Scientist: This site on the quinol monooxygenase YgiN, from Pseudomonadota, mixes greasy side chains with charged groups and polar strand backbone. How can a nanobody cover the nonpolar surface without depriving polar groups of partners? I number each chain sequentially, without an antibody scheme.

The target is: MYGLIGKFRAVPGQRDALVAILLEDVSAMPGCLSYVVAQDPGDADALWVTEVWDSRASHQASLSLPQVKDAIARAMPLIAGLDQHIETVPAGGYGIRAPG

The starting nanobody is: QVQLVESGGGLVQPGGSLRLSCVASGFLDLYTLFLDSGWFRQAPGKEREGLSRITSGVQATTSYSDSVKGRFTISRDNAKNTVYLQMNSLKPEDTAVYYCARSKRPTTSDWEFDYWGQGTQVTVSS

Backbone model:
């Protein structure tokens, strides 16, 4: 499994719009086992993304999907910065799909 | 895999100007598109020197080494996945191979970068 944990800083006032874009069509990404977008309770401009994929290759393949490219392009102007970028090797967990 | 390609190097007279470009390509997700970018150089027989750094996002912060501050300007165009280095008032001491770089993670202290271009030669001579 391949994991990603990130913290983004949205342009002030744009966090809700950014969250909505990131949550579009998340169930249509082959090899994605979990994709969670969460607001930071201590910072109105910050949000967290936690991703679990069956492989690095599945994550890379998702970047060629038209809907993913479109979501990235629409998200970019709403992002003021990246505060955290962490790669993980998920060992398992509750609420994730079984690897295919 | 993120790939970085520099261009815009060449031969220029002292006092001249060049603009370097660094285009990012490959598998670019939201994380790698918003990583910090930087410019470095290495002259023969010298250590690689950090020149300039720019943070990602729409409210970018820049920093410069003392050797280039006031003469060089880093900028970016996120829509083109391109980072620039405008080099003015060039001196023979600026002769080096110039590299662009991107960090793999947000940096809290300087010049730790993970992705590197192949470099472009800049030669300042009369």
């Amino acid at each position: 499994m391949y994991g990603l944990i990130g913290k983004f800083r949205a342009v002030p006032g744009q966090r809700d719009a950014l969250v909505a874009i990131l949550l579009e069509d998340v169930s249509a990404m082959p090899g994605c086992l979990s994709y969670v977008v969460a607001q930071d309770p201590g910072d109105a401009d910050a949000l967290w993304v936690t991703e679990v994929w069956d492989s690095r290759a599945s994550h890379q393949a998702s970047l060629s999907l038209p809907q993913v490219k479109d979501a990235i392009a629409r998200a970019m102007p709403l992002i003021a910065g990246l505060d955290q970028h962490i790669e993980t090797v998920p060992a398992g967990g509750y609420g994730i799909r079984a690897p295919g | 895999q993120v790939q970085l390609v520099e261009s815009g190097g060449g031969l220029v007279q002292p006092g001249g100007s060049l603009r370097l470009s660094c285009v990012a390509s490959g598998f670019l997700d939201l994380y790698t598109l918003f990583l910090d970018s930087g410019w470095f150089r290495q002259a023969p027989g010298k250590e690689r020197e950090g020149l300039s750094r720019i943070t990602s996002g729409v409210q970018a912060t820049t920093s410069y080494s003392d050797s280039v501050k006031g003469r060089f300007t880093i900028s970016r165009d996120n829509a083109k996945n391109t980072v620039y280095l405008q080099m003015n008032s060039l001196k023979p001491e600026d002769t080096a191979v110039y590299y662009c770089a991107r960090s793999k993670r947000p940096t809290t202290s300087d010049w730790e970068f993970d992705y590197w271009g192949q470099g472009t030669q800049v030669t300042v001579s009369s």

Colleague: The structures and the effects on binding are all computed predictions, not measured in any experiment. Initially, the binder's CDR1 loop lies against both strands and helices of the target, CDR2 sits near target I79 and A80, and CDR3 follows the target strand from L82 to H85.

Scientist: Taking that as the current lead, what does D29H/S56R do?

Colleague: It is expected to reduce affinity sharply. Binder D29 in CDR1 hydrogen-bonds to target H59 and rests against L63, while binder S56 in CDR2 just grazes target A80 and G81. The mutant has no reliable pose. The larger side chains may not fit, but neither mutation can be blamed alone.

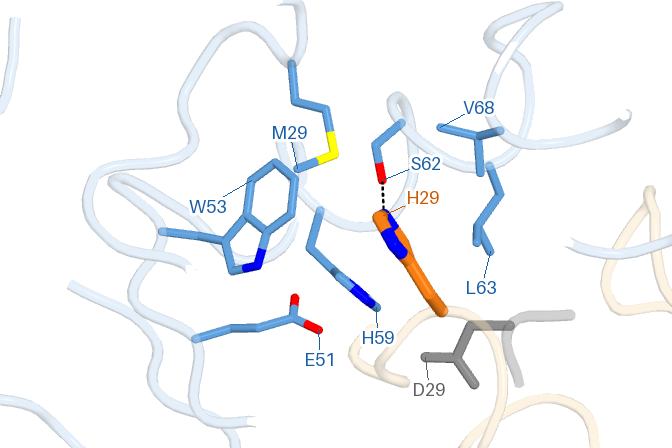
D29H is shown near target H59 and L63, with the old side chain gray, the new one orange and target residues blue. Only one of the repeated predictions is pictured each time, with dashes for its possible hydrogen bonds; a bond that most other predictions lack is treated as absent in the text.

Scientist: And S56G by itself?

Colleague: That is expected to help, and it becomes the current lead. Glycine still only brushes target A80 and G81, but binder Q59 gains a backbone-to-backbone hydrogen bond with target A80. Glycine's small size or flexibility may let CDR2 settle against the strand.

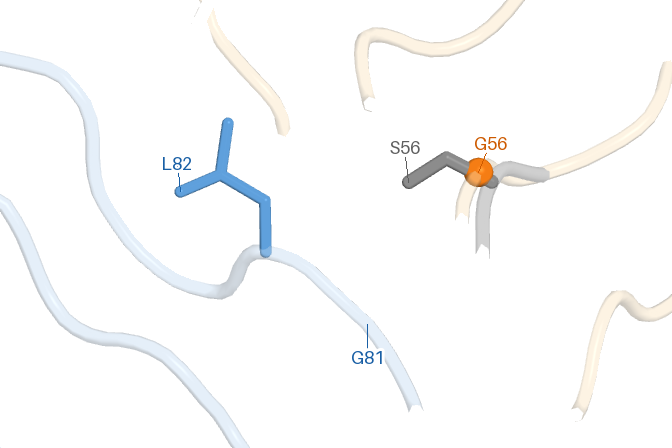
S56G is shown beside target G81 and L82.

Scientist: What about Y31T in CDR1?

Colleague: It is computed to be strongly unfavorable. The tyrosine lies against target L4, G6, F8, L82 and H85 and hydrogen-bonds to E51. Threonine makes a hydrogen bond to target H85 but no longer reaches L4, G6 or E51. It probably leaves a gap that contacts gained by binder D29 and L35 cannot offset.

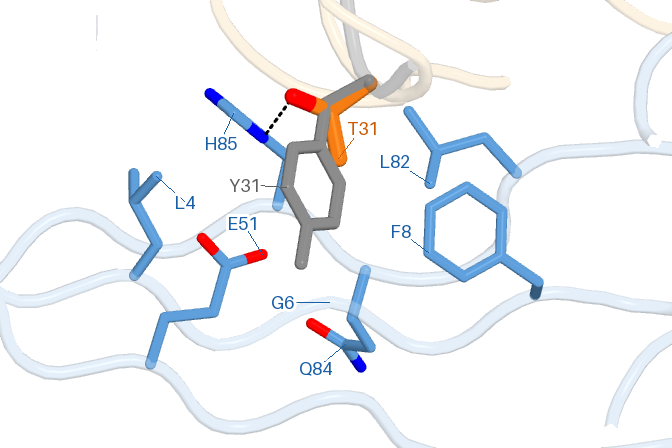
Y31T is shown among target L4, G6, F8, E51 and H85.

Scientist: How does F34D fare?

Colleague: This mutation is expected to hurt badly. Binder F34, also in CDR1, rests on target M76 and I79, and the mutant cannot be placed with confidence. Burying a carboxylate against those nonpolar side chains would likely cost hydration without supplying a partner.

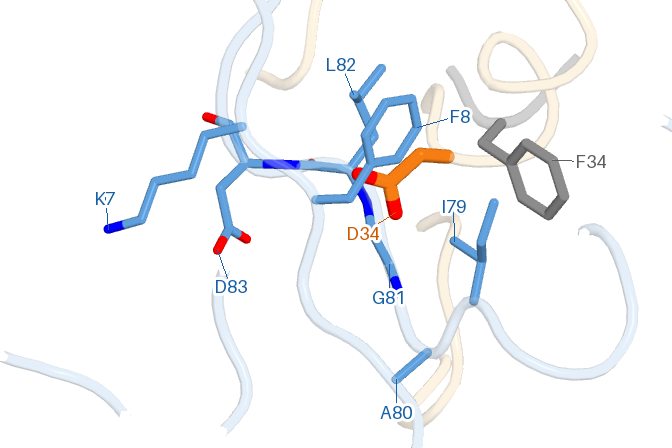
F34D is laid onto the earlier design's pose near target F8, I79 and L82.

Scientist: What happens with D29N/K104F?

Colleague: The pair is expected to reduce affinity greatly. In the current lead, binder D29 touches target H59 and L63, and binder K104 in CDR3 hydrogen-bonds through its backbone to target H85. No trustworthy pose emerges, so the contacts cannot say which mutation is responsible.

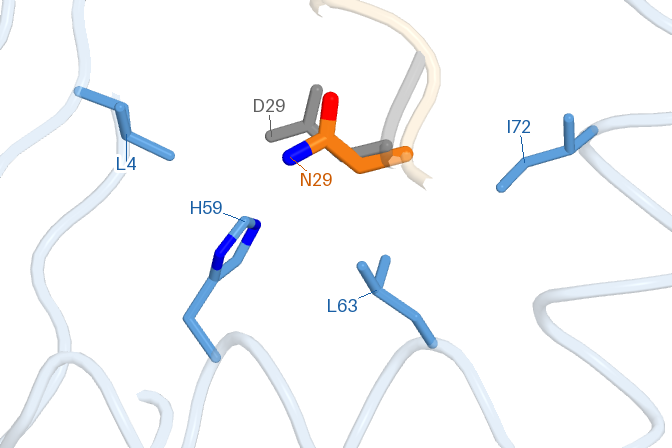
D29N is shown near target H59, L63 and I72.

Scientist: And Y31F?

Colleague: It is expected to hurt, though less than threonine. Phenylalanine keeps most of the ring's packing and adds target V49, but it lacks the hydroxyl that bonds to target E51. That suggests both the ring and its polar tip contribute.

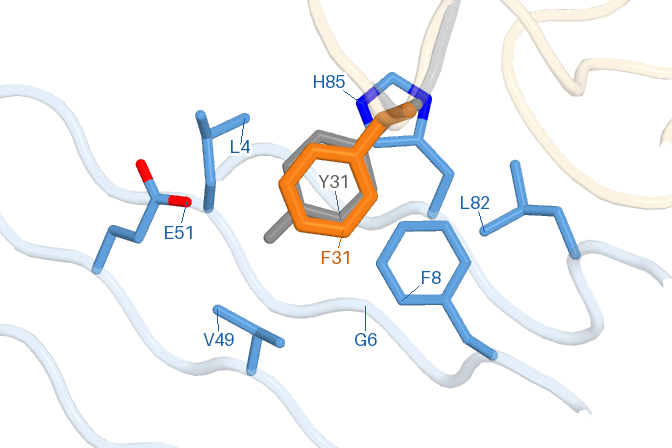
Y31F is shown with target F8, V49, E51 and H85.

Scientist: What does T107N do in CDR3?

Colleague: It is expected to enhance affinity, and it joins S56G in the current lead. Threonine has no persistent target contact, whereas asparagine lightly meets target L82 and D83. Binder L35 also gains packing against target H85, so the benefit may be partly indirect.

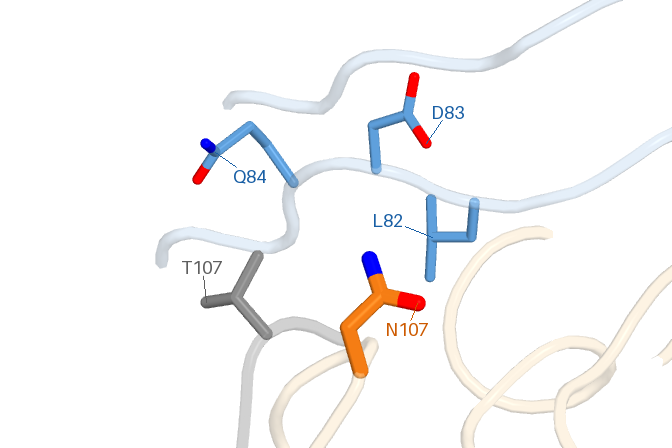
T107N is shown beside target L82, D83 and Q84.

Scientist: And next door, P106Q?

Colleague: That is computed to be highly unfavorable. Proline lies along target L82, D83 and Q84, while glutamine only skims G81 and L82. Packing is also lost between binder Y31 and target E51, and between binder L35 and target L82. Proline's compact, rigid ring probably holds the loop against this strand.

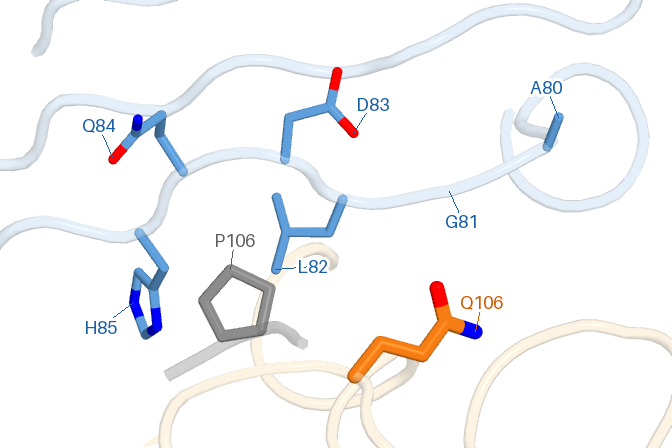
P106Q is shown along target A80 through H85.

Scientist: How about Y31W?

Colleague: Tryptophan is expected to reduce affinity severely. It still hydrogen-bonds to target E51 and picks up V49, but it loses packing on L4 and E51. An aromatic ring with a donor is apparently not enough, and the larger shape may fit poorly.

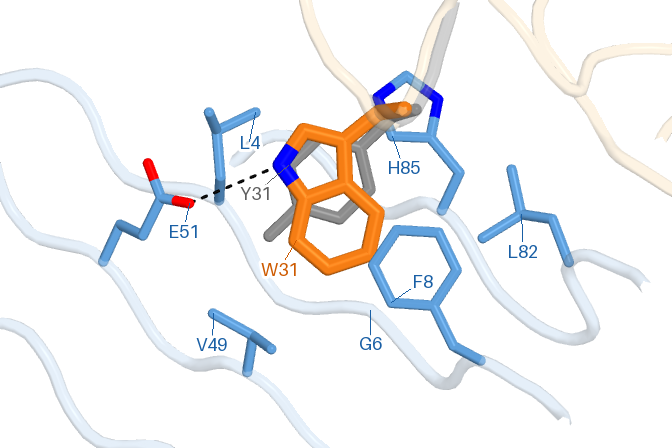
Y31W is shown among target L4, F8, V49 and E51.

Scientist: What about L30I in CDR1?

Colleague: It is computed to be about neutral, so the current lead keeps leucine. Both isomers contact target F8, I72 and I79, although isoleucine loses A75. This nonpolar patch seems to tolerate a shift in branching.

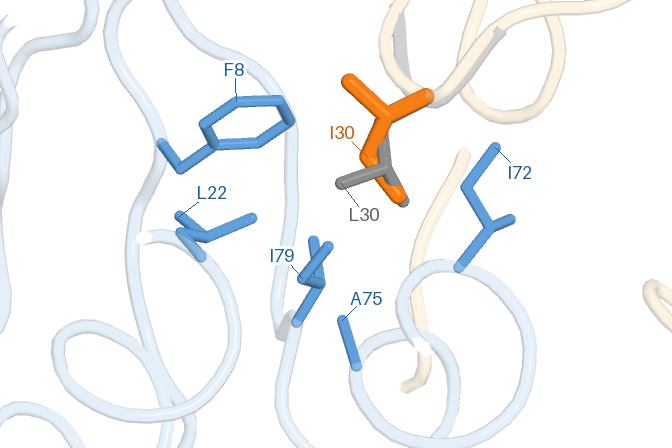
L30I is shown with target F8, I72, A75 and I79.

Scientist: And Y31R?

Colleague: It is expected to hurt greatly. Arginine could in principle pair with target E51, but the mutant has no dependable pose. A flexible, charged chain is probably a poor substitute for a ring lying against target L4, F8 and L82.

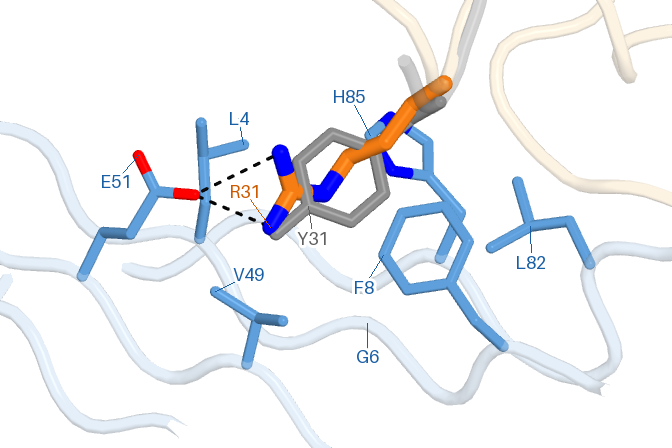
Y31R is shown near target L4, F8, E51 and L82.

Scientist: What comes of F34L?

Colleague: This one is computed to be favorable and enters the current lead. Leucine keeps the contacts with target M76, I79 and L82 and adds F8. Binder L30 and L33 now reach target M76, although L30 leaves target A75 and binder Y31 loses packing on target E51 while keeping its hydrogen bond. A smaller hydrophobic side chain may let CDR1 seat more snugly.

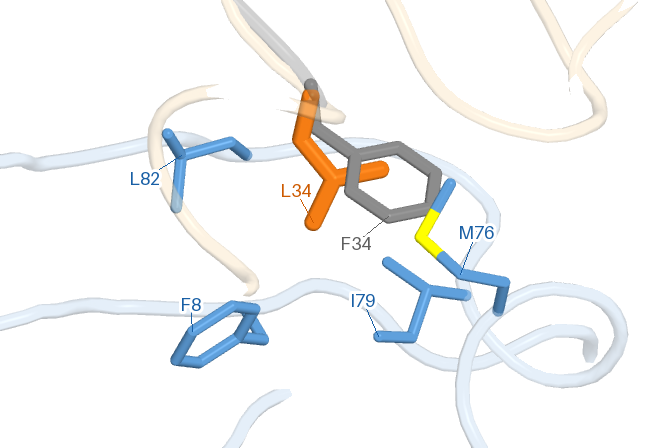
F34L is shown among target F8, M76, I79 and L82.

Scientist: How does P106Y compare?

Colleague: It is expected to reduce affinity. Tyrosine retains target D83 and Q84 but gives up L82 and H85. Binder L35 loses those same partners, and binder K104 loses its backbone bond to target H85. As with glutamine, replacing proline seems to disturb contacts beyond its own.

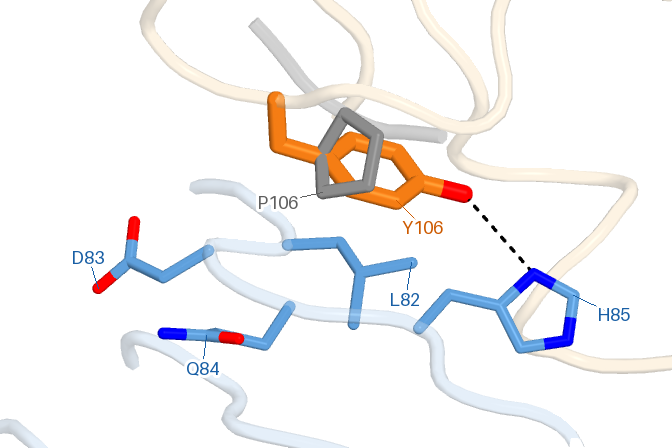
P106Y is shown along target L82 through H85.

Scientist: What about K104N?

Colleague: Affinity is expected to stay about the same, and the current lead stands. Asparagine makes the same backbone hydrogen bond to target H85 as lysine does.

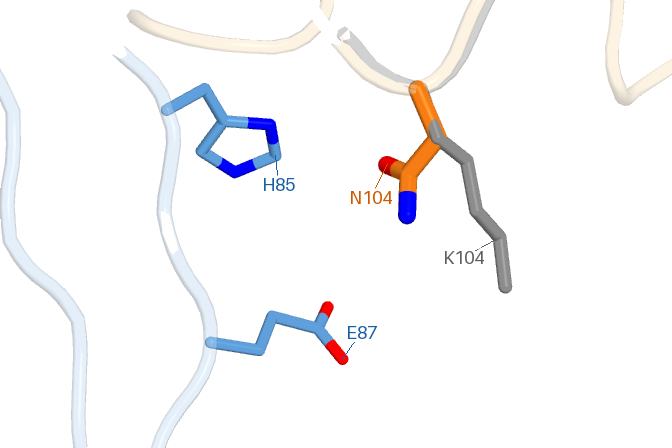
K104N is shown near target H85 and E87.

Scientist: And K104G, removing the side chain?

Colleague: That too is computed to be roughly neutral, so lysine stays. The bond to target H85 survives, which suggests the backbone does the work here. This casts suspicion on D29N in the D29N/K104F mutant, though a bulky phenylalanine could cause trouble of its own.

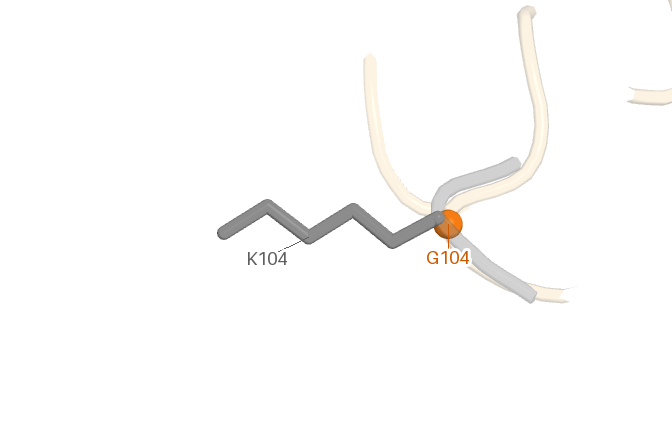
K104G is shown with no target residue close enough to draw.

Scientist: Back in CDR1, how does Y31L fare?

Colleague: It is computed to be very unfavorable. Leucine keeps target L4, F8, L82 and H85 but loses G6 and the hydrogen bond to E51, even as binder L30 regains target A75. Hydrophobicity alone seems unable to replace tyrosine's flat ring and hydroxyl.

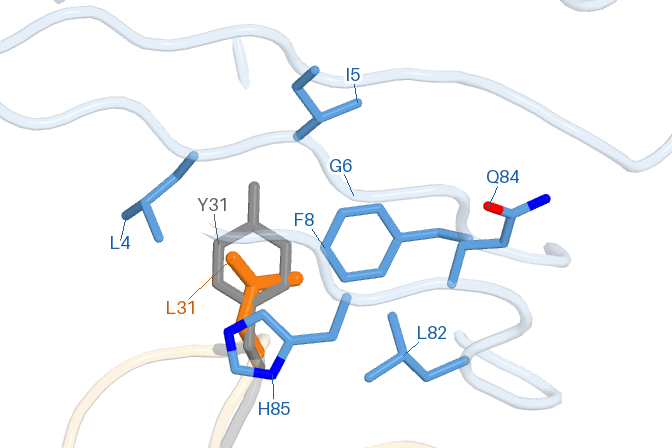
Y31L is shown among target L4, G6, F8, L82 and H85.

Scientist: What does S37M/D114A do?

Colleague: Together they are expected to enhance affinity, and both pass into the current lead. Neither binder position, 37 in CDR1 or 114 in CDR3, touches the target consistently before or after. Binder N107 does gain a hydrogen bond to the backbone of target L82. The pair may alter how the loops are supported, but the contacts reveal neither the mechanism nor which mutation matters.

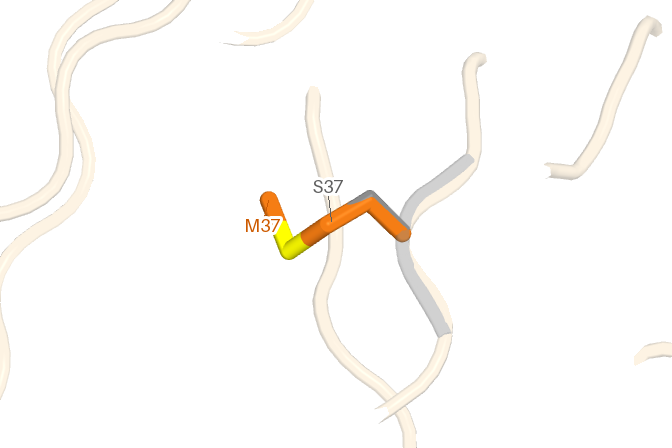
S37M is shown with no target residue close enough to draw.

Scientist: And Q59R in CDR2?

Colleague: It is expected to make little difference, so glutamine remains. Either residue rests against target A80 and shares a backbone-to-backbone hydrogen bond with it, which needs no particular side chain.

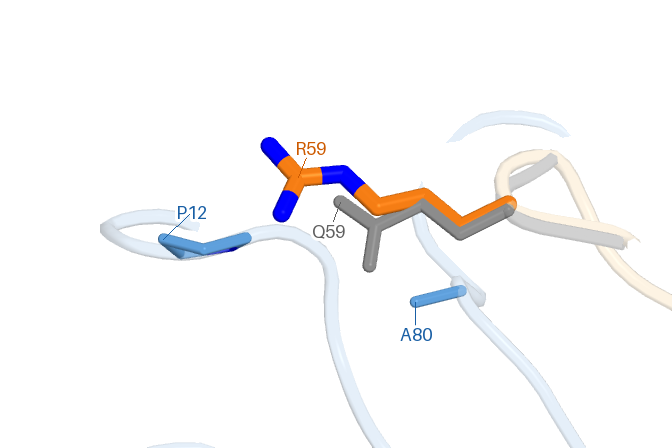
Q59R is shown near target P12 and A80.

Scientist: Which design comes out best overall?

Colleague: The one carrying F34L/S37M/S56G/T107N/D114A, a combination expected to enhance affinity greatly over the start, with a confidently modeled interface.

Its sequence is: QVQLVESGGGLVQPGGSLRLSCVASGFLDLYTLLLDMGWFRQAPGKEREGLSRITGGVQATTSYSDSVKGRFTISRDNAKNTVYLQMNSLKPEDTAVYYCARSKRPNTSDWEFAYWGQGTQVTVSS

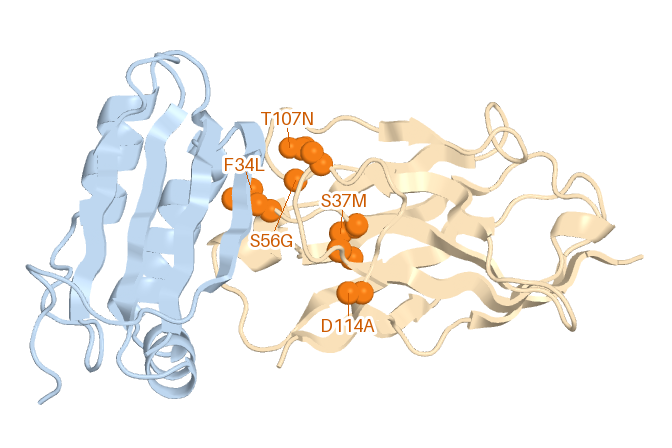
The final complex is shown with the target pale blue, the binder pale orange and side chains that differ from the start as orange spheres.

Scientist: So what does this target want from a binder?

Colleague: The predictions favor a largely hydrophobic CDR1 built around Y31, whose ring covers target L4, G6 and F8 while its hydroxyl reaches E51. Binder position 34 favors leucine against target F8, M76, I79 and L82, and position 30 accepts leucine or isoleucine. Along the target stretch from I79 to H85, the predictions favor backbone hydrogen bonds, apparently supported by binder G56, P106 and N107. Binder positions 59 and 104 bond through their backbones and tolerate some variety, while M37 and A114 are supported only as a pair. In the binder, the predictions argue against replacing Y31 or P106 or putting aspartate at 34, and, less certainly, against changing D29.